The target is Phage derived protein Gp49-like from Chitinophaga, possibly a single domain of it.

Target sequence: MPVFYTISSVRSDLSRYKKNNSYSNCCNDLCSFFLNKSIDDIFSLPQILYDNGDFRYLKSRLDNSNNGKGKSCGYRLYYYVDREKECVTLLGFYPKVGKYGKPDISKAEEKQMILDYKEELRAGLLVEHSIKKNFVEEVEV

Starting binder, a 64-residue minibinder: MSKEEKLAELLEQLIKYVFKWPHLYISVQRNPGSADAEEEKKIIPELEALIEKVVEQFEAVEAQ

The two are predicted to dock like this:
């Protein structure tokens, strides 16, 4: 299993989504998406937004197990994959439907997500997680 | 070019700059004083200046 990191906005959003019945399984859905995938499996996923050989910035669609209506009514996940170091950084995560549902993030929102990643990377503020069956766990450094 | 097309172009530039050298920040912190870290120290300010310029342009177009 690769090592996983999050920026602070992802952690805040997950905390908020977990409290809502429409998204209460969101952390399990994230775990299920990555479970049993090697770094090379993850690196090869569609939709590639940027690729510089050893690194990819990706957007993926996930099922929402709370509603069971397929990926169109599930989540969107933005993440960065470092194949050499076998790590994945989660940058953005949001549902498509319900109280916190979004159609698509704007270019301004994506710009801010990317800038937040840069600043948190520089400041050493990324939080490491261990993904195990059905859970995302915070690992203290 | 339309506003949306300008913003898309600037976002592509931002993506390229931010994700071109993500390991630069980590490498400099891990091996301070090495020849590689000294070369990377020169690149980081140039890359950050490019990022700042793209952000300024993005925000100017956004405000139109």
């Amino acid at each position: 299993m690769p090592v996983f990191y999050t920026i602070s906005s992802v952690r805040s959003d997950l905390s908020r989504y977990k409290k809502n019945n429409s998204y209460s399984n969101c952390c399990n859905d994230l775990c299920s998406f990555f479970l049993n995938k090697s770094i090379d499996d993850i690196f090869s996923l569609p939709q590639i937004l940027y690729d510089n050989g050893d690194f990819r910035y990706l957007k993926s669609r996930l099922d929402n197990s709370n509603n069971g209506k397929g990926k169109s009514c599930g989540y969107r996940l933005y993440y960065y994959v470092d194949r050499e170091k076998e790590c994945v950084t989660l940058l953005g995560f949001y549902p498509k439907v319900g109280k916190y549902g979004k159609p698509d993030i704007s270019k301004a929102e994506e710009k801010q997500m990317i800038l937040d990643y840069k600043e948190e990377l520089r400041a050493g503020l990324l939080v490491e997680h261990s993904i195990k069956k059905n859970f995302v766990e915070e690992v203290e450094v | 070019m339309s506003k949306e097309e300008k913003l898309a172009e600037l976002l592509e530039q931002l993506i390229k700059y931010v994700f071109k050298w993500p390991h630069l920040y980590i490498s400099v912190q891990r091996n301070p004083g090495s020849a590689d870290a000294e070369e990377e120290k020169k690149i980081i300010p140039e890359l950050e200046a490019l990022i700042e310029k793209v952000v300024e342009q993005f925000e100017a177009v956004e405000a139109q």

The binder's two helices lie against a target helix running through K107 to R122, and the first also reaches strands bearing the target's Y50, F55, Y57, Y80 and L91. All structures and binding outcomes here come from computation, not experiment. Each mutant is built on and compared with the working design, which changes only when a mutant outranks it.

## Mutant 1

What does Y25Q do to a first-helix tyrosine resting on the target's L121?

Result: The ranking is about the same. Glutamine makes no steady contact, but binder W21 and P22 pick up nearby packing, which may compensate.

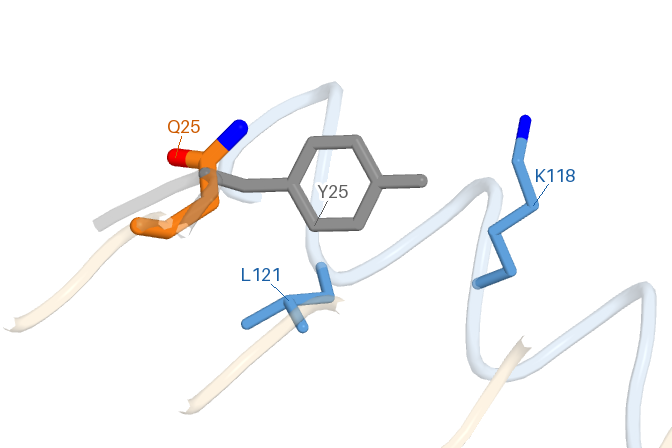
Y25Q near target K118 and L121, with the old side chain gray, the new one orange and target residues blue. Throughout, dashed lines are the polar contacts of just the one model drawn; the text follows the consensus of the predictions, so the two can differ.

## Mutant 2

How does F19V/H23V/Q29A fare? On the first helix, F19 nestles among target Y50, Y57, Y80, L91 and Y117, H23 touches target F55, and Q29 hydrogen-bonds to the target backbone at R122.

Result: It ranks far lower, with no reliable placement on the target. Valine may underfill F19's aromatic pocket, though no replacement is isolated.

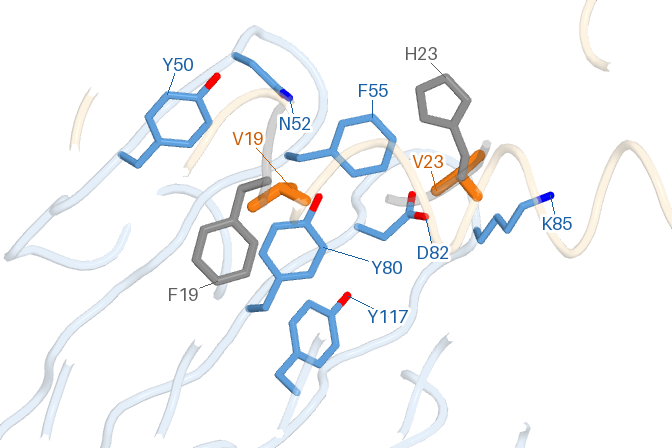
F19V/H23V overlaid on the earlier pose, near target Y50, F55, Y80 and Y117.

## Mutant 3

What follows from E48Y, where a second-helix glutamate forms a salt bridge with target R122?

Result: Binding is predicted to suffer greatly, and the pose becomes uncertain. A bulky ring may fit poorly beside these charged residues.

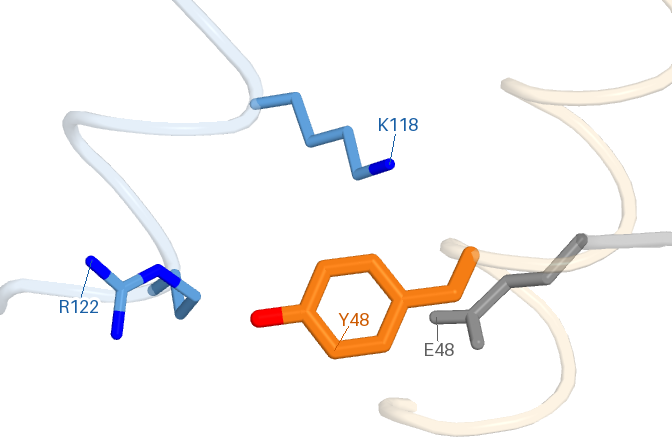
E48Y beside target K118 and R122.

## Mutant 4

What about L11F/K16Y/F58Y? L11 touches target K107, E110 and K111, K16 lies on target Y50, and second-helix F58 covers target K107, A108 and K111.

Result: The mutant ranks lower. F11 additionally reaches target I114, but Y16 only grazes the target and Y58 keeps just K111. The lost packing may outweigh the gain.

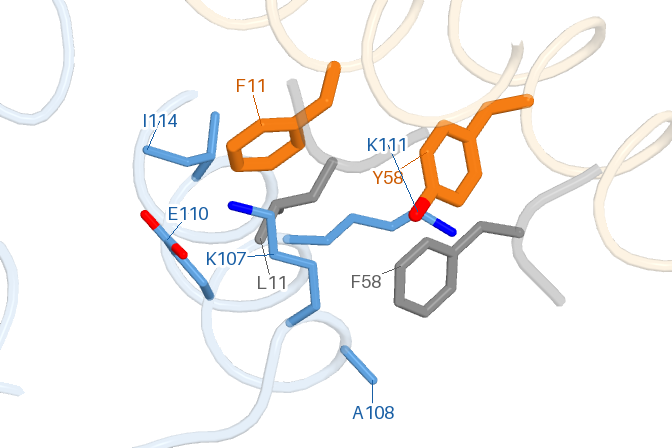
L11F/F58Y near target K107, A108, K111 and I114.

## Mutant 5

What happens with F19I/Y25H/I51V, which alters the pocket phenylalanine, the tyrosine on target L121 and a second-helix isoleucine on target K118?

Result: It falls far lower in rank, without a dependable pose. Losing F19's flat ring is a plausible cause, but the other replacements may contribute.

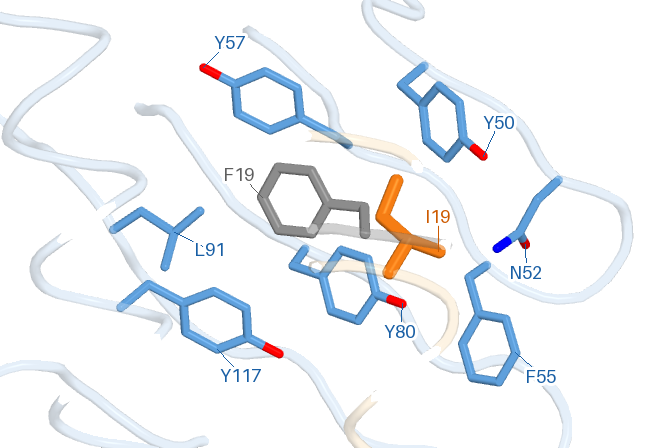
F19I overlaid on the earlier pose, near target Y57, Y80, L91 and Y117.

## Mutant 6

How does L11V affect a leucine lying against target K107, E110 and K111?

Result: It is predicted to impair binding severely, and no trustworthy complex emerges. Valine is shorter and less favorable in helices, so both reach and helix stability may suffer.

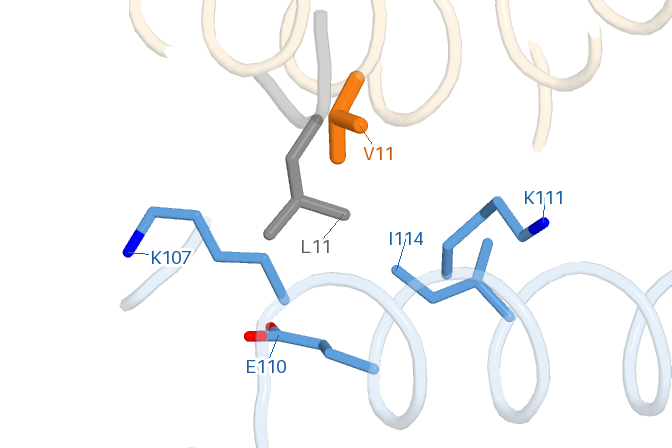
L11V overlaid on the earlier pose, near target K107, E110 and K111.

## Mutant 7

What does F19L/K20A/E48R do? F19 fills the pocket, K20 brushes target N52, and E48 pairs with target R122.

Result: The mutant ranks far lower and cannot be placed reliably. Leucine may fit the pocket poorly, or R48 may repel the target's R122; the effects cannot be separated.

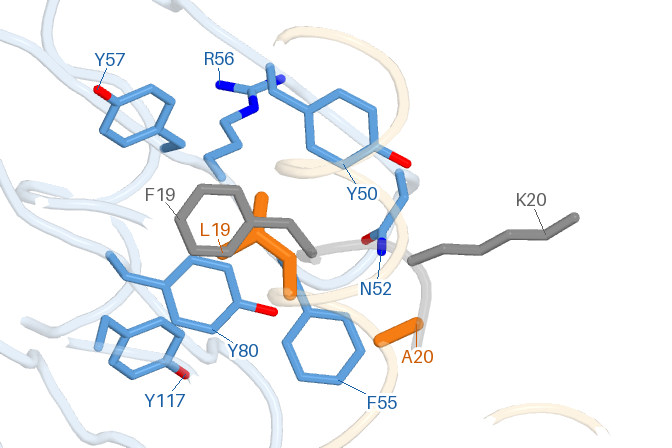
F19L/K20A overlaid on the earlier pose, near target N52, F55 and Y80.

## Mutant 8

What comes of Y25F, which removes the hydroxyl from the ring on target L121?

Result: Predicted binding drops sharply, leaving the pose in doubt. Glutamine is tolerated here, so a polar group may matter, but the contacts do not explain the drop.

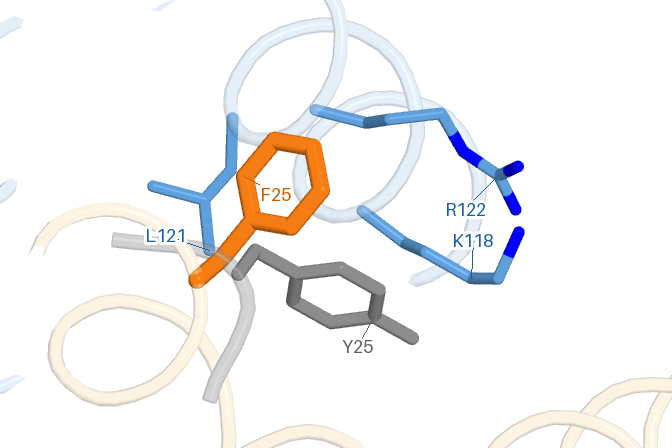
Y25F overlaid on the earlier pose, near target K118, L121 and R122.

## Mutant 9

How does K20L fare, replacing the first-helix lysine that skims target N52?

Result: It is predicted to improve binding and becomes the working design. L20 settles on target F55, which binder F19 now touches too. Leucine probably covers that nonpolar ring better than charged lysine can.

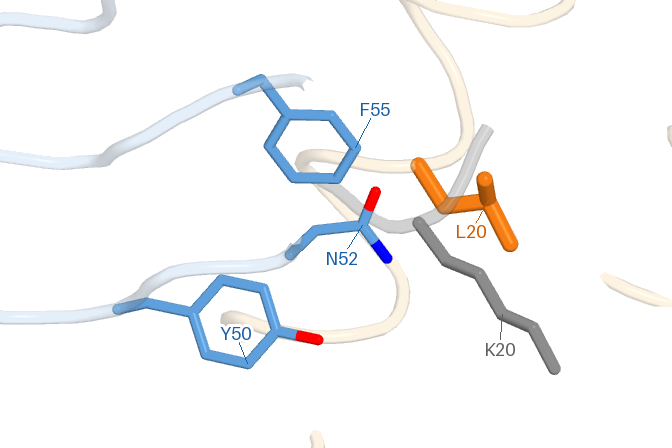
K20L near target Y50, N52 and F55.

## Mutant 10

What does F19R do, with F19 now surrounded by target F55, Y57, Y80, L91, I114 and Y117?

Result: The ranking is far lower. Arginine touches only target N52 and F55, leaving the pocket vacant, probably because burying its charge is costly.

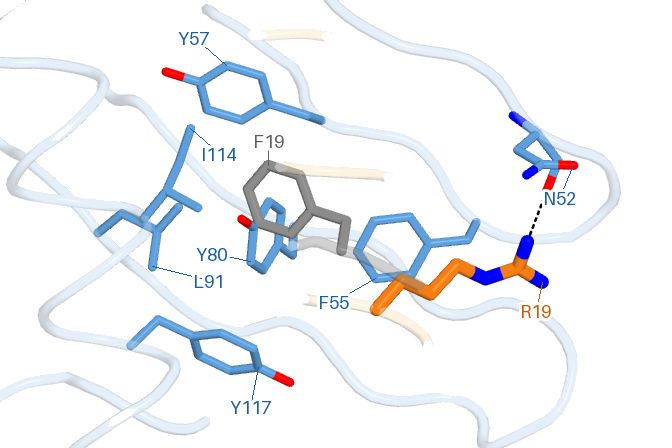
F19R near target N52, F55, Y80 and Y117.

## Mutant 11

What about F19V/H23R/F58M? Besides the pocket residue, this changes H23, which touches target F55 and hydrogen-bonds to D82 and K85, and F58, which covers target K107, A108 and K111.

Result: Binding is predicted to be much impaired. R23 forms a salt bridge with target D54 but loses histidine's hydrogen bonds, V19 reaches only target Y50, F55 and Y80, and M58 keeps only K111. The new charge pair apparently cannot offset these losses.

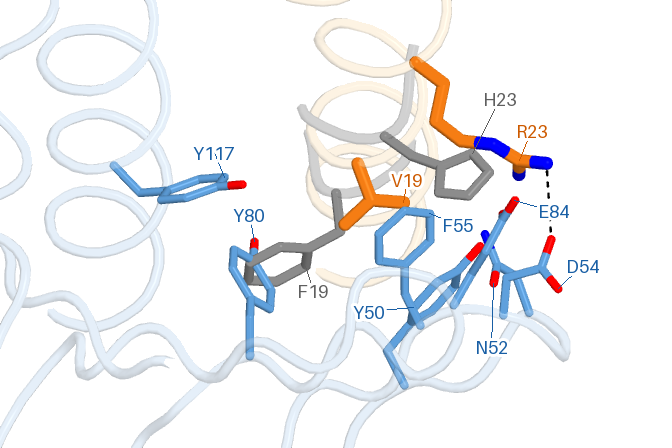
F19V/H23R near target D54, F55 and Y80.

## Mutant 12

What follows from P22A/E48D/Q57A? First-helix P22 touches target Y117, E48 pairs with target R122, and second-helix Q57 has no lasting target contact.

Result: This mutant ranks higher, and all three replacements join K20L in the working design. A22 still touches target Y117, D48 and A57 make no steady contact, and binder H23 gains a backbone hydrogen bond with target K85. Removing proline may relax the helix, though the credit cannot be assigned. The salt bridge appears dispensable here.

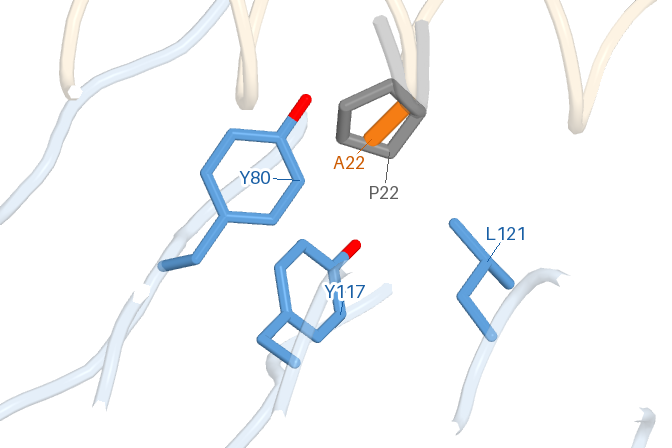
P22A near target Y80, Y117 and L121.

## Mutant 13

How does L14S/A22L/F58W fare? First-helix L14 lies on target I114 and L115, A22 on Y117, and F58 on K107, A108 and K111.

Result: It ranks far lower, with no credible pose. Serine gives up nonpolar surface, while leucine and tryptophan may crowd their sites; any of these could be responsible.

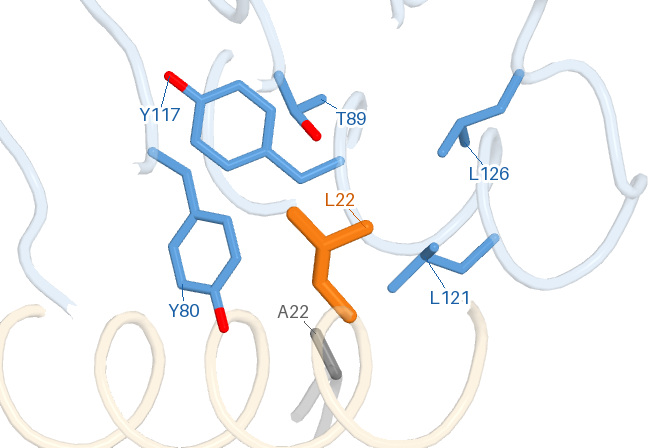
A22L near target Y80, Y117 and L121.

## Mutant 14

What does F19W do where phenylalanine fills the pocket and makes a backbone hydrogen bond with target Y80?

Result: It is predicted to impair binding greatly. Tryptophan keeps only its packing against Y80, suggesting that the larger ring does not fit inside.

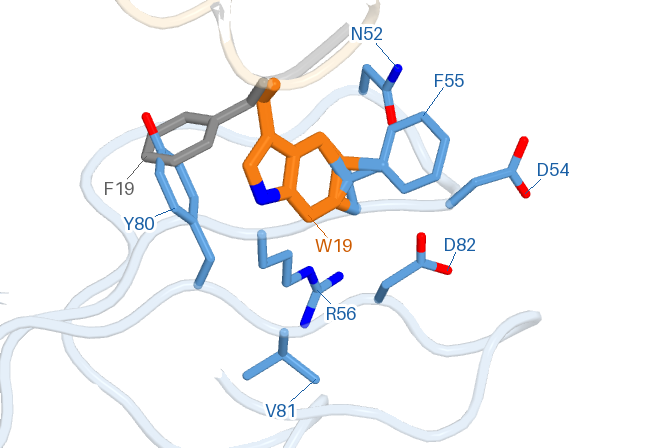
F19W near target F55, Y80 and D82.

## Mutant 15

What happens with K16R, at the first-helix lysine lying on target Y50?

Result: Predicted binding is essentially unchanged, so lysine stays. Arginine also rests on Y50, and either long, positive side chain seems to suit that ring.

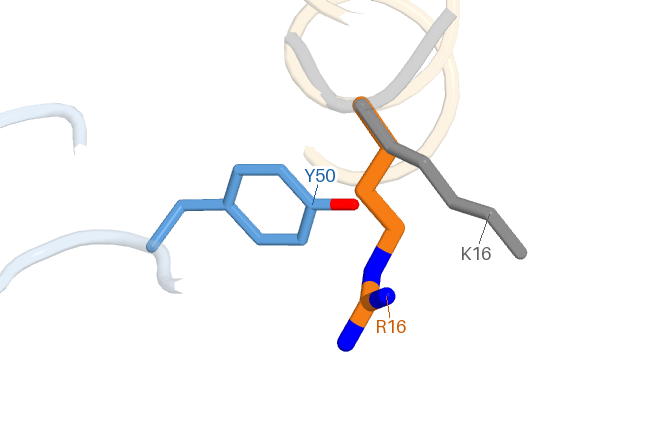
K16R beside target Y50.

## Mutant 16

How does I51Y affect an isoleucine against target L115 and K118?

Result: The mutant ranks far lower. Tyrosine touches the same residues, while binder L14 loses target I114. Crowding is possible, but the contacts do not account for so large a fall.

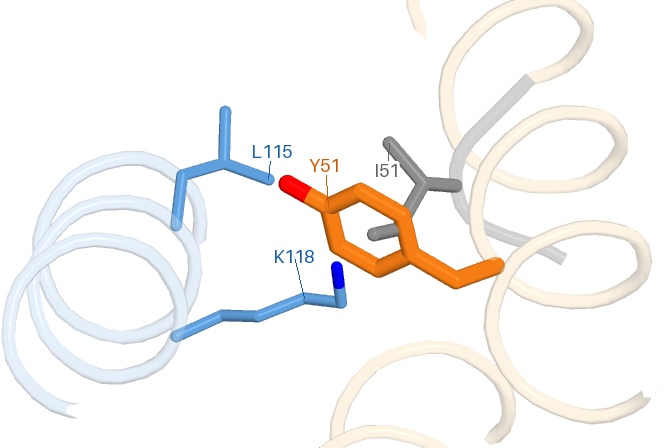
I51Y near target L115 and K118, with the old binder overlaid on the new pose.

## Mutant 17

What comes of Y25H, now that Y25 touches target L121 and R122 and hydrogen-bonds to the latter's backbone?

Result: It ranks about level, and tyrosine stays. Histidine keeps only L121, while binder L11, L14 and I15 gain contacts that may make up the difference.

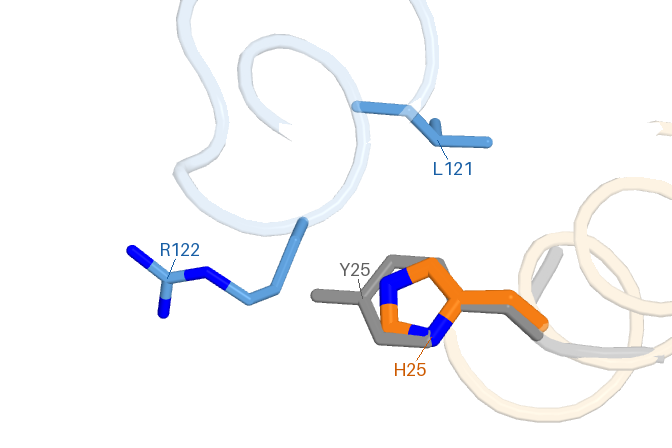
Y25H near target L121 and R122.

## What the target wants

The best design overall is mutant 12, carrying K20L/P22A/E48D/Q57A. It ranks far higher than the start, and its interface is predicted with confidence.

Final sequence: MSKEEKLAELLEQLIKYVFLWAHLYISVQRNPGSADAEEEKKIIPELDALIEKVVEAFEAVEAQ

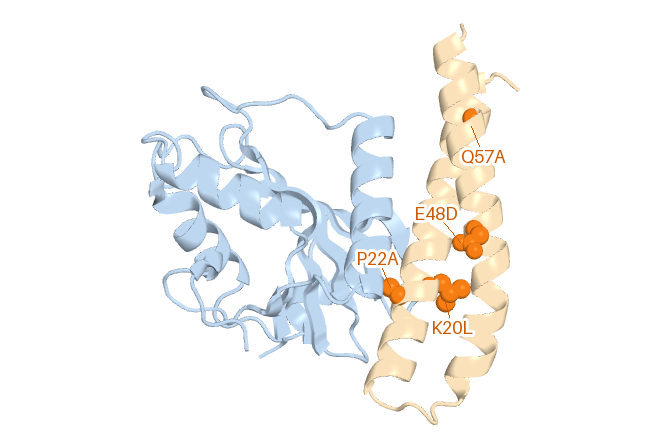
The final complex, with the target pale blue, the binder pale orange and side chains changed from the start as orange spheres.

The predictions favor phenylalanine at binder position 19, in the pocket formed by target F55, Y57, Y80, L91, I114 and Y117. Every mutant altering it ranks far lower, including arginine and tryptophan on their own. Beside it, they favor leucine at 20 on target F55. The best design also has a small alanine at 22, and H23 hydrogen-bonding to target D82, E84 and K85.

Along the target helix, binder L11, L14, I15, V18, I51 and F58 supply nonpolar packing, both on I114 and L115 and on the long stems of the lysines. Position 16 accepts lysine or arginine, and position 25 tolerates tyrosine, glutamine or histidine in the designs tried. The predictions advise against valine at 11, phenylalanine at 25, and tyrosine at 48 or 51.